The target is the putative snRNP Sm-like protein from Methanobacteriaceae.

Target sequence (residues cited without a prefix): MNAQKNLNTSRPLDVLGKSLNSQVLIKLKGGREFRGVLNSFDMHMNLVLNDAEELESGESSRRLGVVLIRGDNIVYISPE

Starting antibody Fv (heavy chain H:, light chain L:, each numbered sequentially): VH: EVTLKESGPALVKPTQTLTLTCTFSGFSLSTFLLGVGWIRQPPGKALEWLANIYWDDKKAYNPSLKNRLTISKDTSKNQVVLTMTNMDPVDTATYYCARFLGITNIVWGQGTMVTVSS VL: DIQMTQSPSSLSASVGDRVTITCLASEDIYSFLAWYQQKPGKAPKLLIYAASRLESGVPSRFSGSGSGTDYTLTISSLQPEDFATYYCQQLFSDVWTFGGGTKVEIK

Predicted starting complex, target first:
């Protein structure tokens, strides 16, 4: 069994590159979630989101505009 | 609008220290993900990276020139400064600064020519 | 250091030709790659960022592709104003490196 064939993976930085200027969903440590347009990132997965909003129970609870996210706080990133 | 402008001496004598300043407008040096780099190009030759400084004050230097380079920033003046010691005629080049935000938003200055000769 | 091997070092092509320039990275750079066009006496002009993203104002005949270690700049139909030197650059690591350049001559 080939590990590459059994993984539904692209390398994380490749997935982020494909998500530039597109909407992403971000889950942070502590349970906070954000949705926004990915403006940029670096090799450490530090992110800048535009048009961002915070989510509660999957629903927008607060509009934030620009959100800065440090990579070490991220639980997962979901491209949309 | 984001702009960068290099300034410094056009002529430097061998062994002297070169100090170059990159002055910014249109953004803050505290901007998240910001990096500012210096690149040079000898006449007719390829681009050569020199040094970077980042928003969190991390620094990186070209390993072949590390002993000669110092990069710093002054956020209050919106300036990044490169110092290069022990200049030699082979260091004659156009010197550029550039900034980037992570993988995107790359902007270059117009460059400044530095000639090293007696 | 991540070494960038750019090829060819020069080429000649006619107006209307499809031109392809390649850069090979010595290790994975995760699409942290920019392509530049430079004309004599001018600063490099950004064409492509993030390996495949066209910079605003750049003609659509320019495109970038690739991933991992292998990257390509394509000019789909060469125009007279496209003769210039082209550079790739990795900005994945803190130590940046440029390709050696490709001089494109129209003829």
């Amino acid at each position: 069994m080939n590990a590459q064939k059994n993984l539904n993976t692209s390398r994380p930085l490749d997935v982020l590159g494909k998500s530039l200027n597109s909407q992403v969903l971000i889950k942070l440590k502590g349970g906070r979630e954000f949705r926004g347009v990915l403006n940029s990132f670096d090799m450490h997965m530090n992110l800048v989101l535009n048009d961002a909003e915070e989510l509660e129970s999957g629903e927008s609870s607060r509009r934030l505009g620009v959100v800065l996210i440090r990579g070490d706080n991220i639980v997962y990133i979901s491209p949309e | 609008e984001v702009t960068l402008k290099e300034s410094g001496p056009a002529l430097v004598k061998p062994t002297q220290t070169l100090t170059l300043t990159c002055t910014f407008s249109g953004f803050s040096l505290s901007t998240f993900l910001l990096g500012v780099g210096w690149i040079r190009q000898p006449p007719g030759k390829a681009l050569e990276w020199l040094a970077n400084i980042y928003w969190d004050d991390k620094k990186a230097y070209n390993p072949s020139l590390k002993n000669r380079l110092t990069i710093s920033k002054d956020t209050s003046k919106n300036q990044v400064v490169l110092t290069m010691t022990n200049m030699d005629p082979v260091d004659t080049a156009t010197y550029y600064c550039a900034r980037f935000l992570g993988i995107t938003n790359i902007v270059w200055g117009q460059g400044t020519m530095v000639t090293v000769s007696s | 250091d991540i070494q960038m091997t750019q090829s060819p070092s020069s080429l000649s092509a006619s107006v209307g030709d499809r031109v392809t320039i390649t850069c090979l990275a010595s290790e994975d750079i995760y699409s942290f790659l920019a392509w530049y066009q430079q004309k004599p006496g001018k600063a490099p002009k950004l064409l492509i960022y993030a390996a495949s993203r066209l910079e605003s104002g750049v003609p659509s005949r320019f495109s970038g592709s690739g991933s991992g270690t292998d990257y390509t700049l394509t000019i789909s139909s060469l125009q007279p104003e496209d003769f210039a030197t082209y550079y790739c650059q990795q900005l994945f690591s803190d130590v940046w490196t440029f390709g050696g350049g490709t001089k494109v001559e129209i003829k």

All structures and binding outcomes described here are computed predictions, and none comes from an assay.

## Trial 1

H:L33N/L:A50K versus the starting design, which is the first template, gives a large predicted binding advantage to the template. In CDR-H1, H:L33 rests against target residues S40, F41, D42, N46 and V48, while L:A50 in CDR-L2 grazes L20. The variant cannot be placed reliably on the target, so its contacts are unknown. Asparagine puts a polar amide in a well-packed position, and lysine adds length and charge beside a hydrophobic residue. Either could explain the loss.

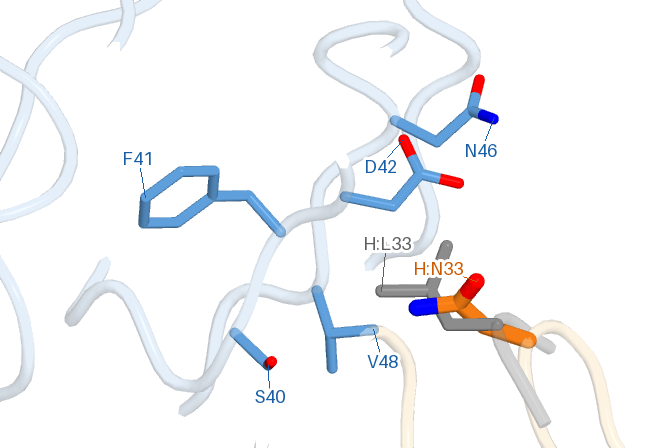
H:L33N is laid onto the template's pose, with the old side chain gray, the new one orange and target residues S40, F41, D42, N46 and V48 blue. Each close-up shows one of several predicted models, with close polar atoms joined by dashes; a bond that most other predictions lack is treated as absent in the text.

## Trial 2

With the template as the baseline, L:F92W sharply lowers predicted affinity. The CDR-L3 phenylalanine lies against the target's L13 and M43, whereas the tryptophan variant has no dependable binding orientation. The larger indole ring probably does not fit beside these hydrophobic side chains.

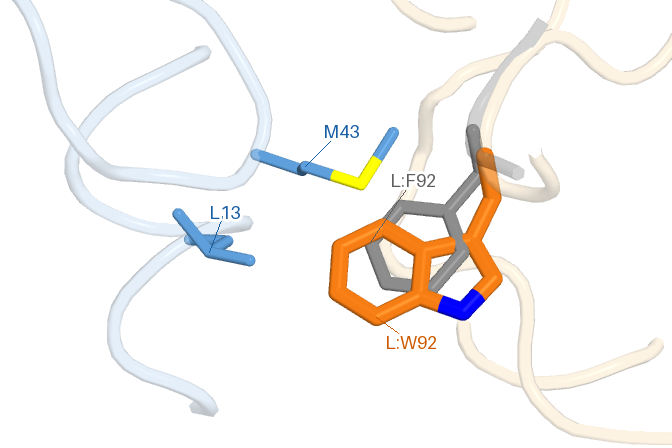
L:F92W is shown with target residues L13 and M43.

## Trial 3

Against the target, the L:Y30H variant is predicted to perform better than the template. The CDR-L1 tyrosine touches R11 and the helical residue L13, and histidine keeps only the L13 contact. Neighboring L:S31 gains a hydrogen bond to D14. Elsewhere, H:F32 loses contact with I69, L:F92 loses contact with L13, and H:T104 gives up its backbone hydrogen bond to S40. The smaller ring may let the loop settle more comfortably against the helix. This variant becomes the template.

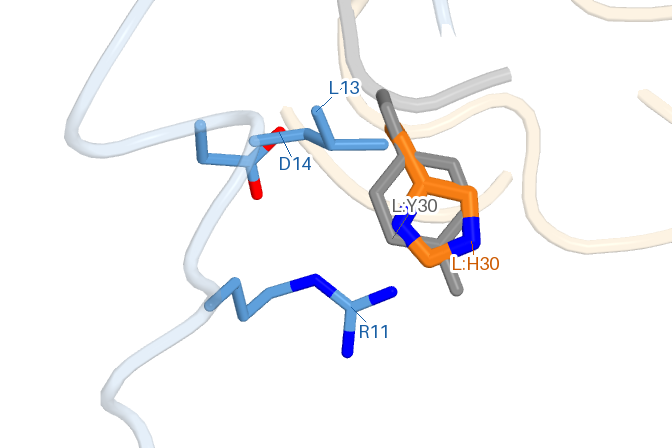
L:Y30H is shown with target residues R11, L13 and D14.

## Trial 4

Introduced into the template, H:L101F produces a gain in predicted binding. The CDR-H3 leucine contributes a backbone hydrogen bond to S40. Phenylalanine retains it and also lies across N39, S40 and V48 on the target's strands, while the framework residue L:Y49 gains contact with L20. The flat ring appears to cover strand surface that leucine leaves unused. The replacement is carried forward.

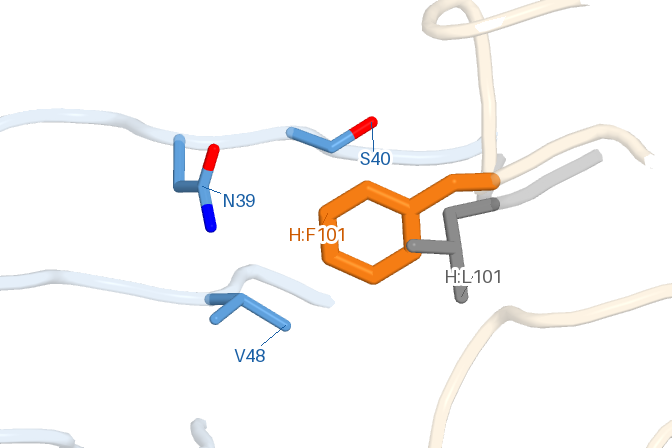
H:L101F is shown with target residues N39, S40 and V48.

## Trial 5

Swapped into the template, H:F32L/L:D28Y/L:F92M impairs modelled binding. Leucine at H:32 in CDR-H1 keeps N46 and L68 but no longer reaches V48. Tyrosine at L:28 in CDR-L1 trades a salt bridge with R11 for a hydrogen bond to D14, and methionine at L:92 contacts L13 instead of M43.

L:S31 also loses its hydrogen bonds to D14 and H:F101 loses N39, although L:R53 gains a bond to the G17 backbone. Lost charge pairing and reduced aromatic packing are both plausible costs, but their effects cannot be separated. The template is retained.

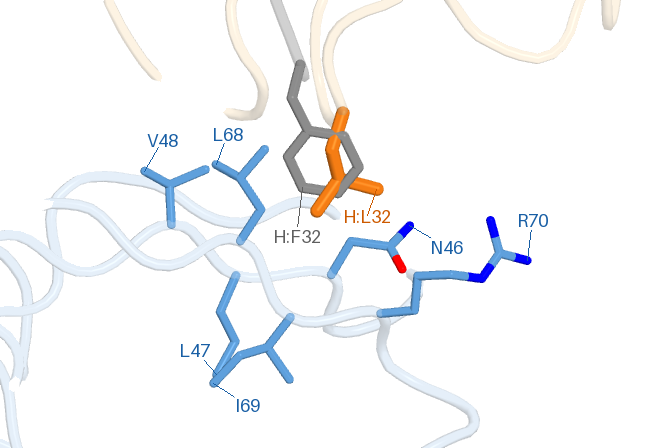
H:F32L is shown with target residues N46, L47, V48, L68, I69 and R70.

## Trial 6

The computed verdict on L:F92Y is essentially unchanged binding. Both rings sit against M43, and the added hydroxyl finds no hydrogen-bond partner on the target. Tyrosine presumably preserves the fit of phenylalanine in a way that tryptophan does not. The template keeps L:F92.

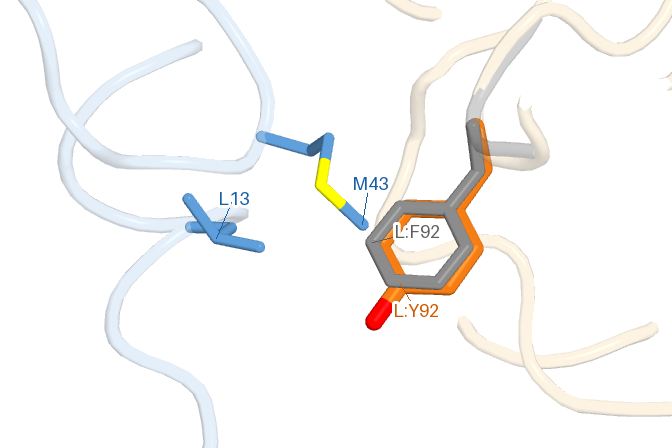
L:F92Y is shown with target residues L13 and M43.

## Trial 7

L:D28Q/L:A50L versus the template gives a large predicted advantage to the template. Before the change, L:D28 pairs with R11 and L:A50 lightly touches L20. Afterward, no reliable complex is obtained. Glutamine removes the negative charge, and leucine may crowd a space suited to alanine, but this trial does not distinguish the two effects.

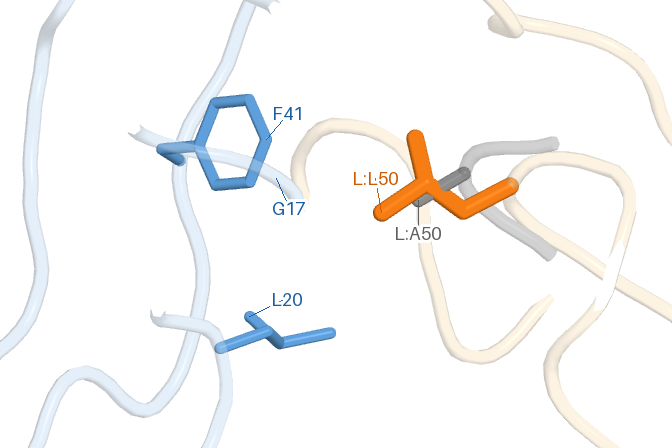
L:A50L is shown with target residues G17, L20 and F41.

## Trial 8

Relative to the template, L:F32M lowers predicted affinity. This CDR-L1 phenylalanine spans L13, F41, D42 and M43. Methionine keeps all but F41, and L:F92 regains L13. A flexible side chain seems a poor substitute for a rigid ring that meets the target's own aromatic residue. The replacement is dropped.

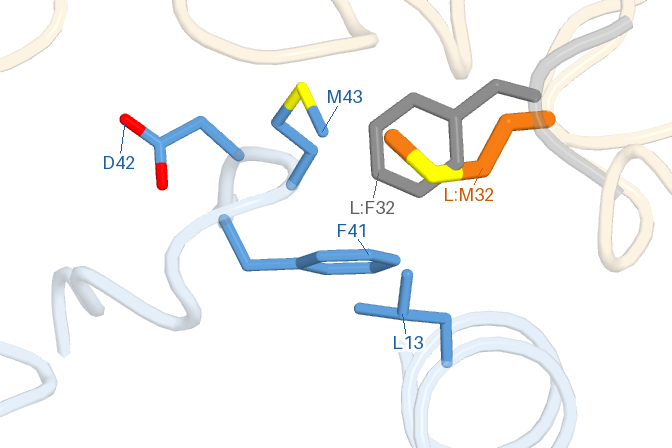
L:F32M is shown with target residues L13, F41, D42 and M43.

## Trial 9

The H:G35T/H:W55Y/L:F92Y variant is expected to perform better against the target than the template. Position H:35 in CDR-H1 has no persistent target contact as either residue. At H:55 in CDR-H2, a marginal contact shifts from D42 to N46, and the L:92 ring stays on M43.

These contacts do not explain the gain. Because L:F92Y alone is neutral, the benefit probably involves the heavy-chain replacements, separately or in combination with it. All three enter the template.

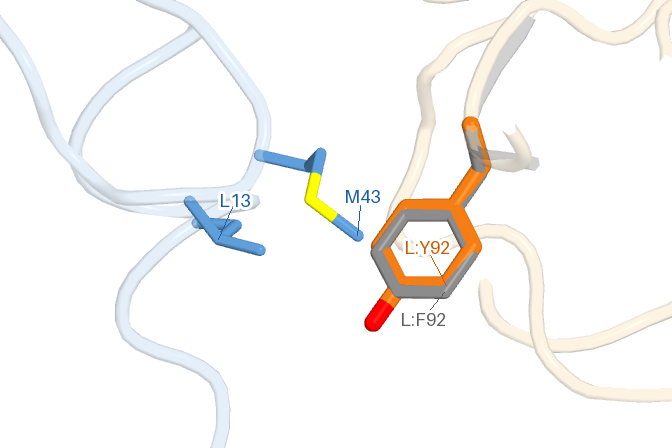
L:F92Y, part of the triple replacement, is shown with target residues L13 and M43.

## Trial 10

Introduced into the template, L:D28Q produces a loss in predicted binding. The salt bridge to R11 gives way to a glancing contact, suggesting that the charge matters and a neutral amide cannot substitute for it. The loss is smaller than in trial 7, which points to an added cost from L:A50L there, although the templates differ. L:D28 stays.

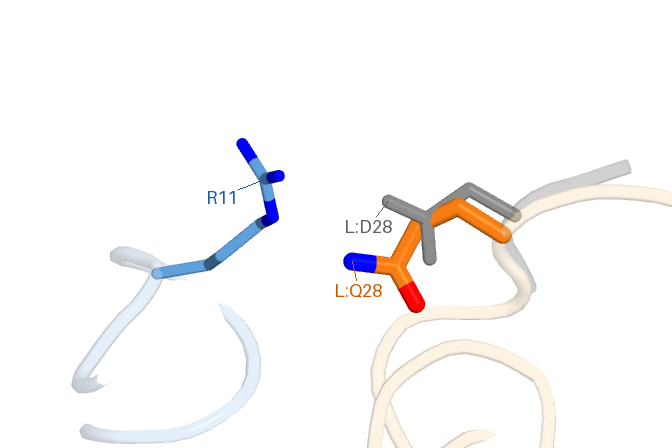
L:D28Q is shown with target residue R11.

## Trial 11

Swapped into the template, H:I103P severely impairs modelled binding. The CDR-H3 isoleucine packs against L20 and F41, while its backbone hydrogen-bonds to S40 and to the F41 backbone. Proline retains only the F41 packing, and adjacent H:T104 loses its hydrogen bond to S40. Proline lacks an amide hydrogen and restricts the backbone, so it likely disrupts the loop's pairing with the target strand. The template is unchanged.

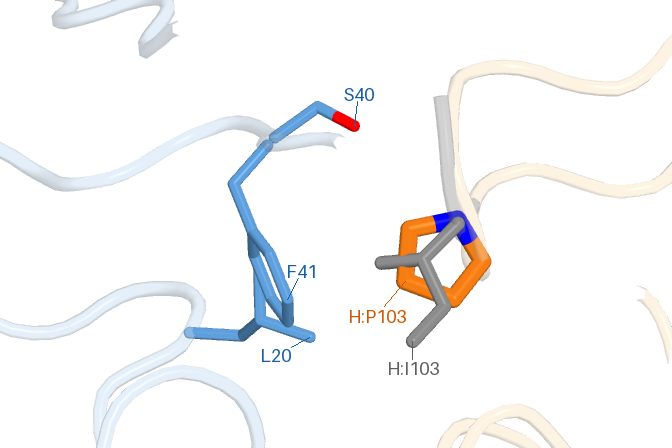
H:I103P is shown with target residues L20, S40 and F41.

## Trial 12

The computed verdict on H:F101T/L:D28A/L:A50I is greatly reduced binding. In the template, these positions supply ring packing on S40 and V48 with a backbone bond to S40, the R11 salt bridge, and a faint contact with L20. The variant's placement is too uncertain to assign contacts. Loss of the ring, loss of the charge and branched bulk at L:50 could each contribute. None of these replacements is kept.

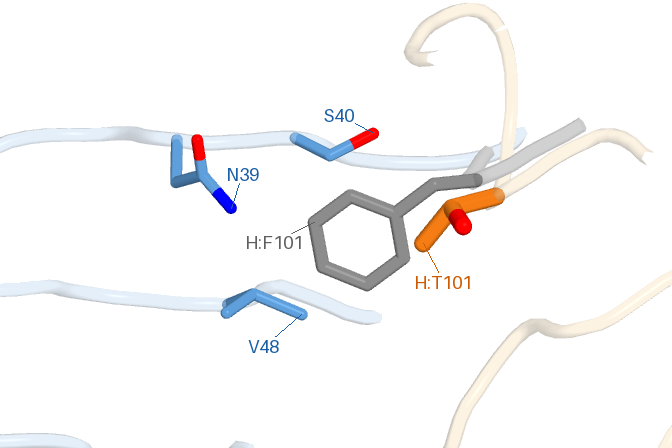
H:F101T is shown with target residues N39, S40 and V48.

## Trial 13

H:L34V/L:W96F versus the template gives the predicted binding advantage to the variant. Neither H:34 in CDR-H1 nor L:96 in CDR-L3 makes lasting contact with the target, before or after, so the contacts offer no explanation. The smaller hydrophobic side chains may adjust packing beneath the binding loops. Both replacements are carried forward.

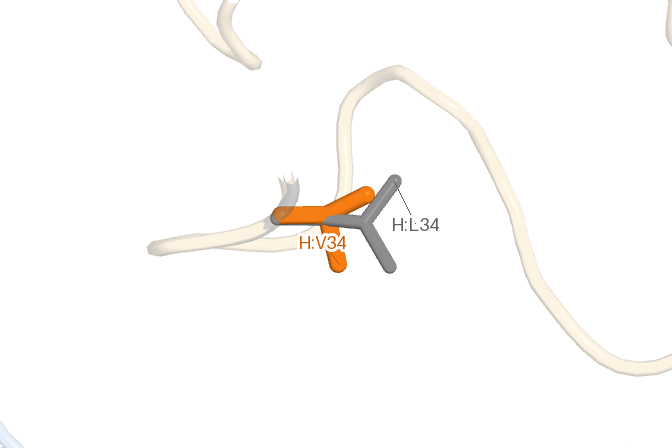
H:L34V is shown with no target residue near enough to draw.

## Trial 14

With the template as the baseline, the reversion L:H30Y sharply lowers predicted affinity. Both residues contact L13. Farther away, L:Y49 loses L20 and L:R53 gains a hydrogen bond to the G17 backbone. These modest changes do not account for the size of the loss, though the larger ring may shift how the light chain sits. The direction agrees with trial 3, and histidine stays.

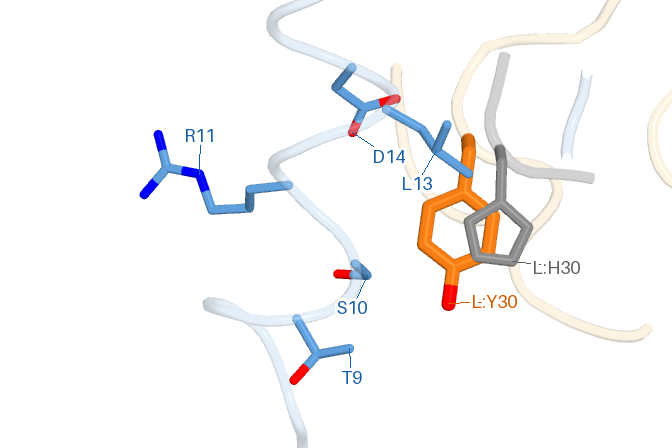
L:H30Y is shown with target residues T9, S10, R11, L13 and D14.

## Trial 15

Against the target, H:F101Y/L:H30Y/L:V95P is predicted to perform far worse than the template. Tyrosine at H:101 keeps the S40 contacts and hydrogen-bonds to N39, but loses packing against N39 and V48. L:Y30 touches R11 as well as L13, while L:95 in CDR-L3 has no stable target contact in either form.

The changes at L:Y49 and L:R53 repeat those of trial 14. L:H30Y could thus be enough to cause the loss, leaving the effects of the other replacements unresolved. The template is retained.

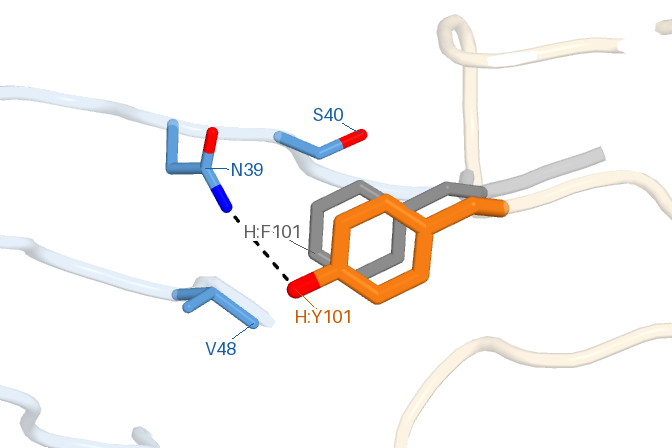
H:F101Y is shown with target residues N39, S40 and V48.

## Final design

The best design is the trial 13 variant, which carries H:L34V/H:G35T/H:W55Y/H:L101F and L:Y30H/L:F92Y/L:W96F. It is predicted to bind far better than the starting Fv, and its interface is modelled with confidence.

Final sequence: VH: EVTLKESGPALVKPTQTLTLTCTFSGFSLSTFLVTVGWIRQPPGKALEWLANIYYDDKKAYNPSLKNRLTISKDTSKNQVVLTMTNMDPVDTATYYCARFFGITNIVWGQGTMVTVSS VL: DIQMTQSPSSLSASVGDRVTITCLASEDIHSFLAWYQQKPGKAPKLLIYAASRLESGVPSRFSGSGSGTDYTLTISSLQPEDFATYYCQQLYSDVFTFGGGTKVEIK

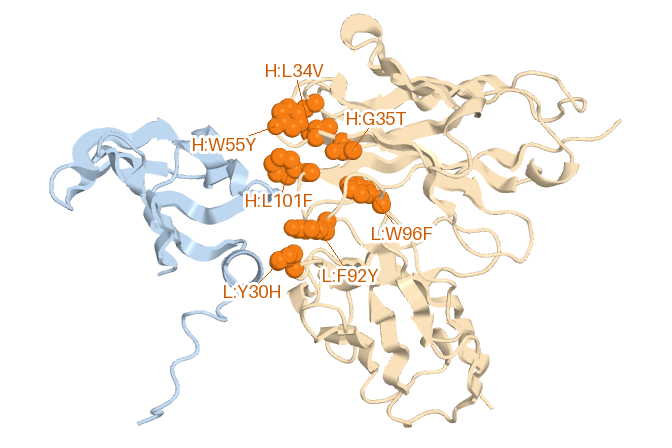
The final complex is shown with the target pale blue, the binder pale orange and side chains that differ from the start as orange spheres.

## What the predictions favor

On the target's strands, the predictions favor hydrophobic packing combined with backbone hydrogen bonds. H:F101 covers N39, S40 and V48, H:I103 pairs with the F41 backbone, and H:T104 bonds to S40. H:L33 and H:F32 extend the packing over N46 and V48 toward L68 and I69, although neither is tested alone.

Around the helix and nearby loops, they favor an acidic L:D28 opposite R11, histidine at L:30 against L13, and phenylalanine at L:32 reaching F41. Either phenylalanine or tyrosine suits L:92 beside M43. L:S31 bonds to D14, L:Y49 to N21, and L:R53 to the backbone of K18 and L20. The grouped replacements at H:34, H:35, H:55 and L:96 accompany predicted gains despite little direct contact.

The predictions argue against proline at H:103, tryptophan at L:92, tyrosine at L:30, methionine at L:32 and removal of the L:28 charge. Alanine is the safer choice at L:50, since every variant with a larger residue there lacks a reliable predicted complex, although each also carries other replacements.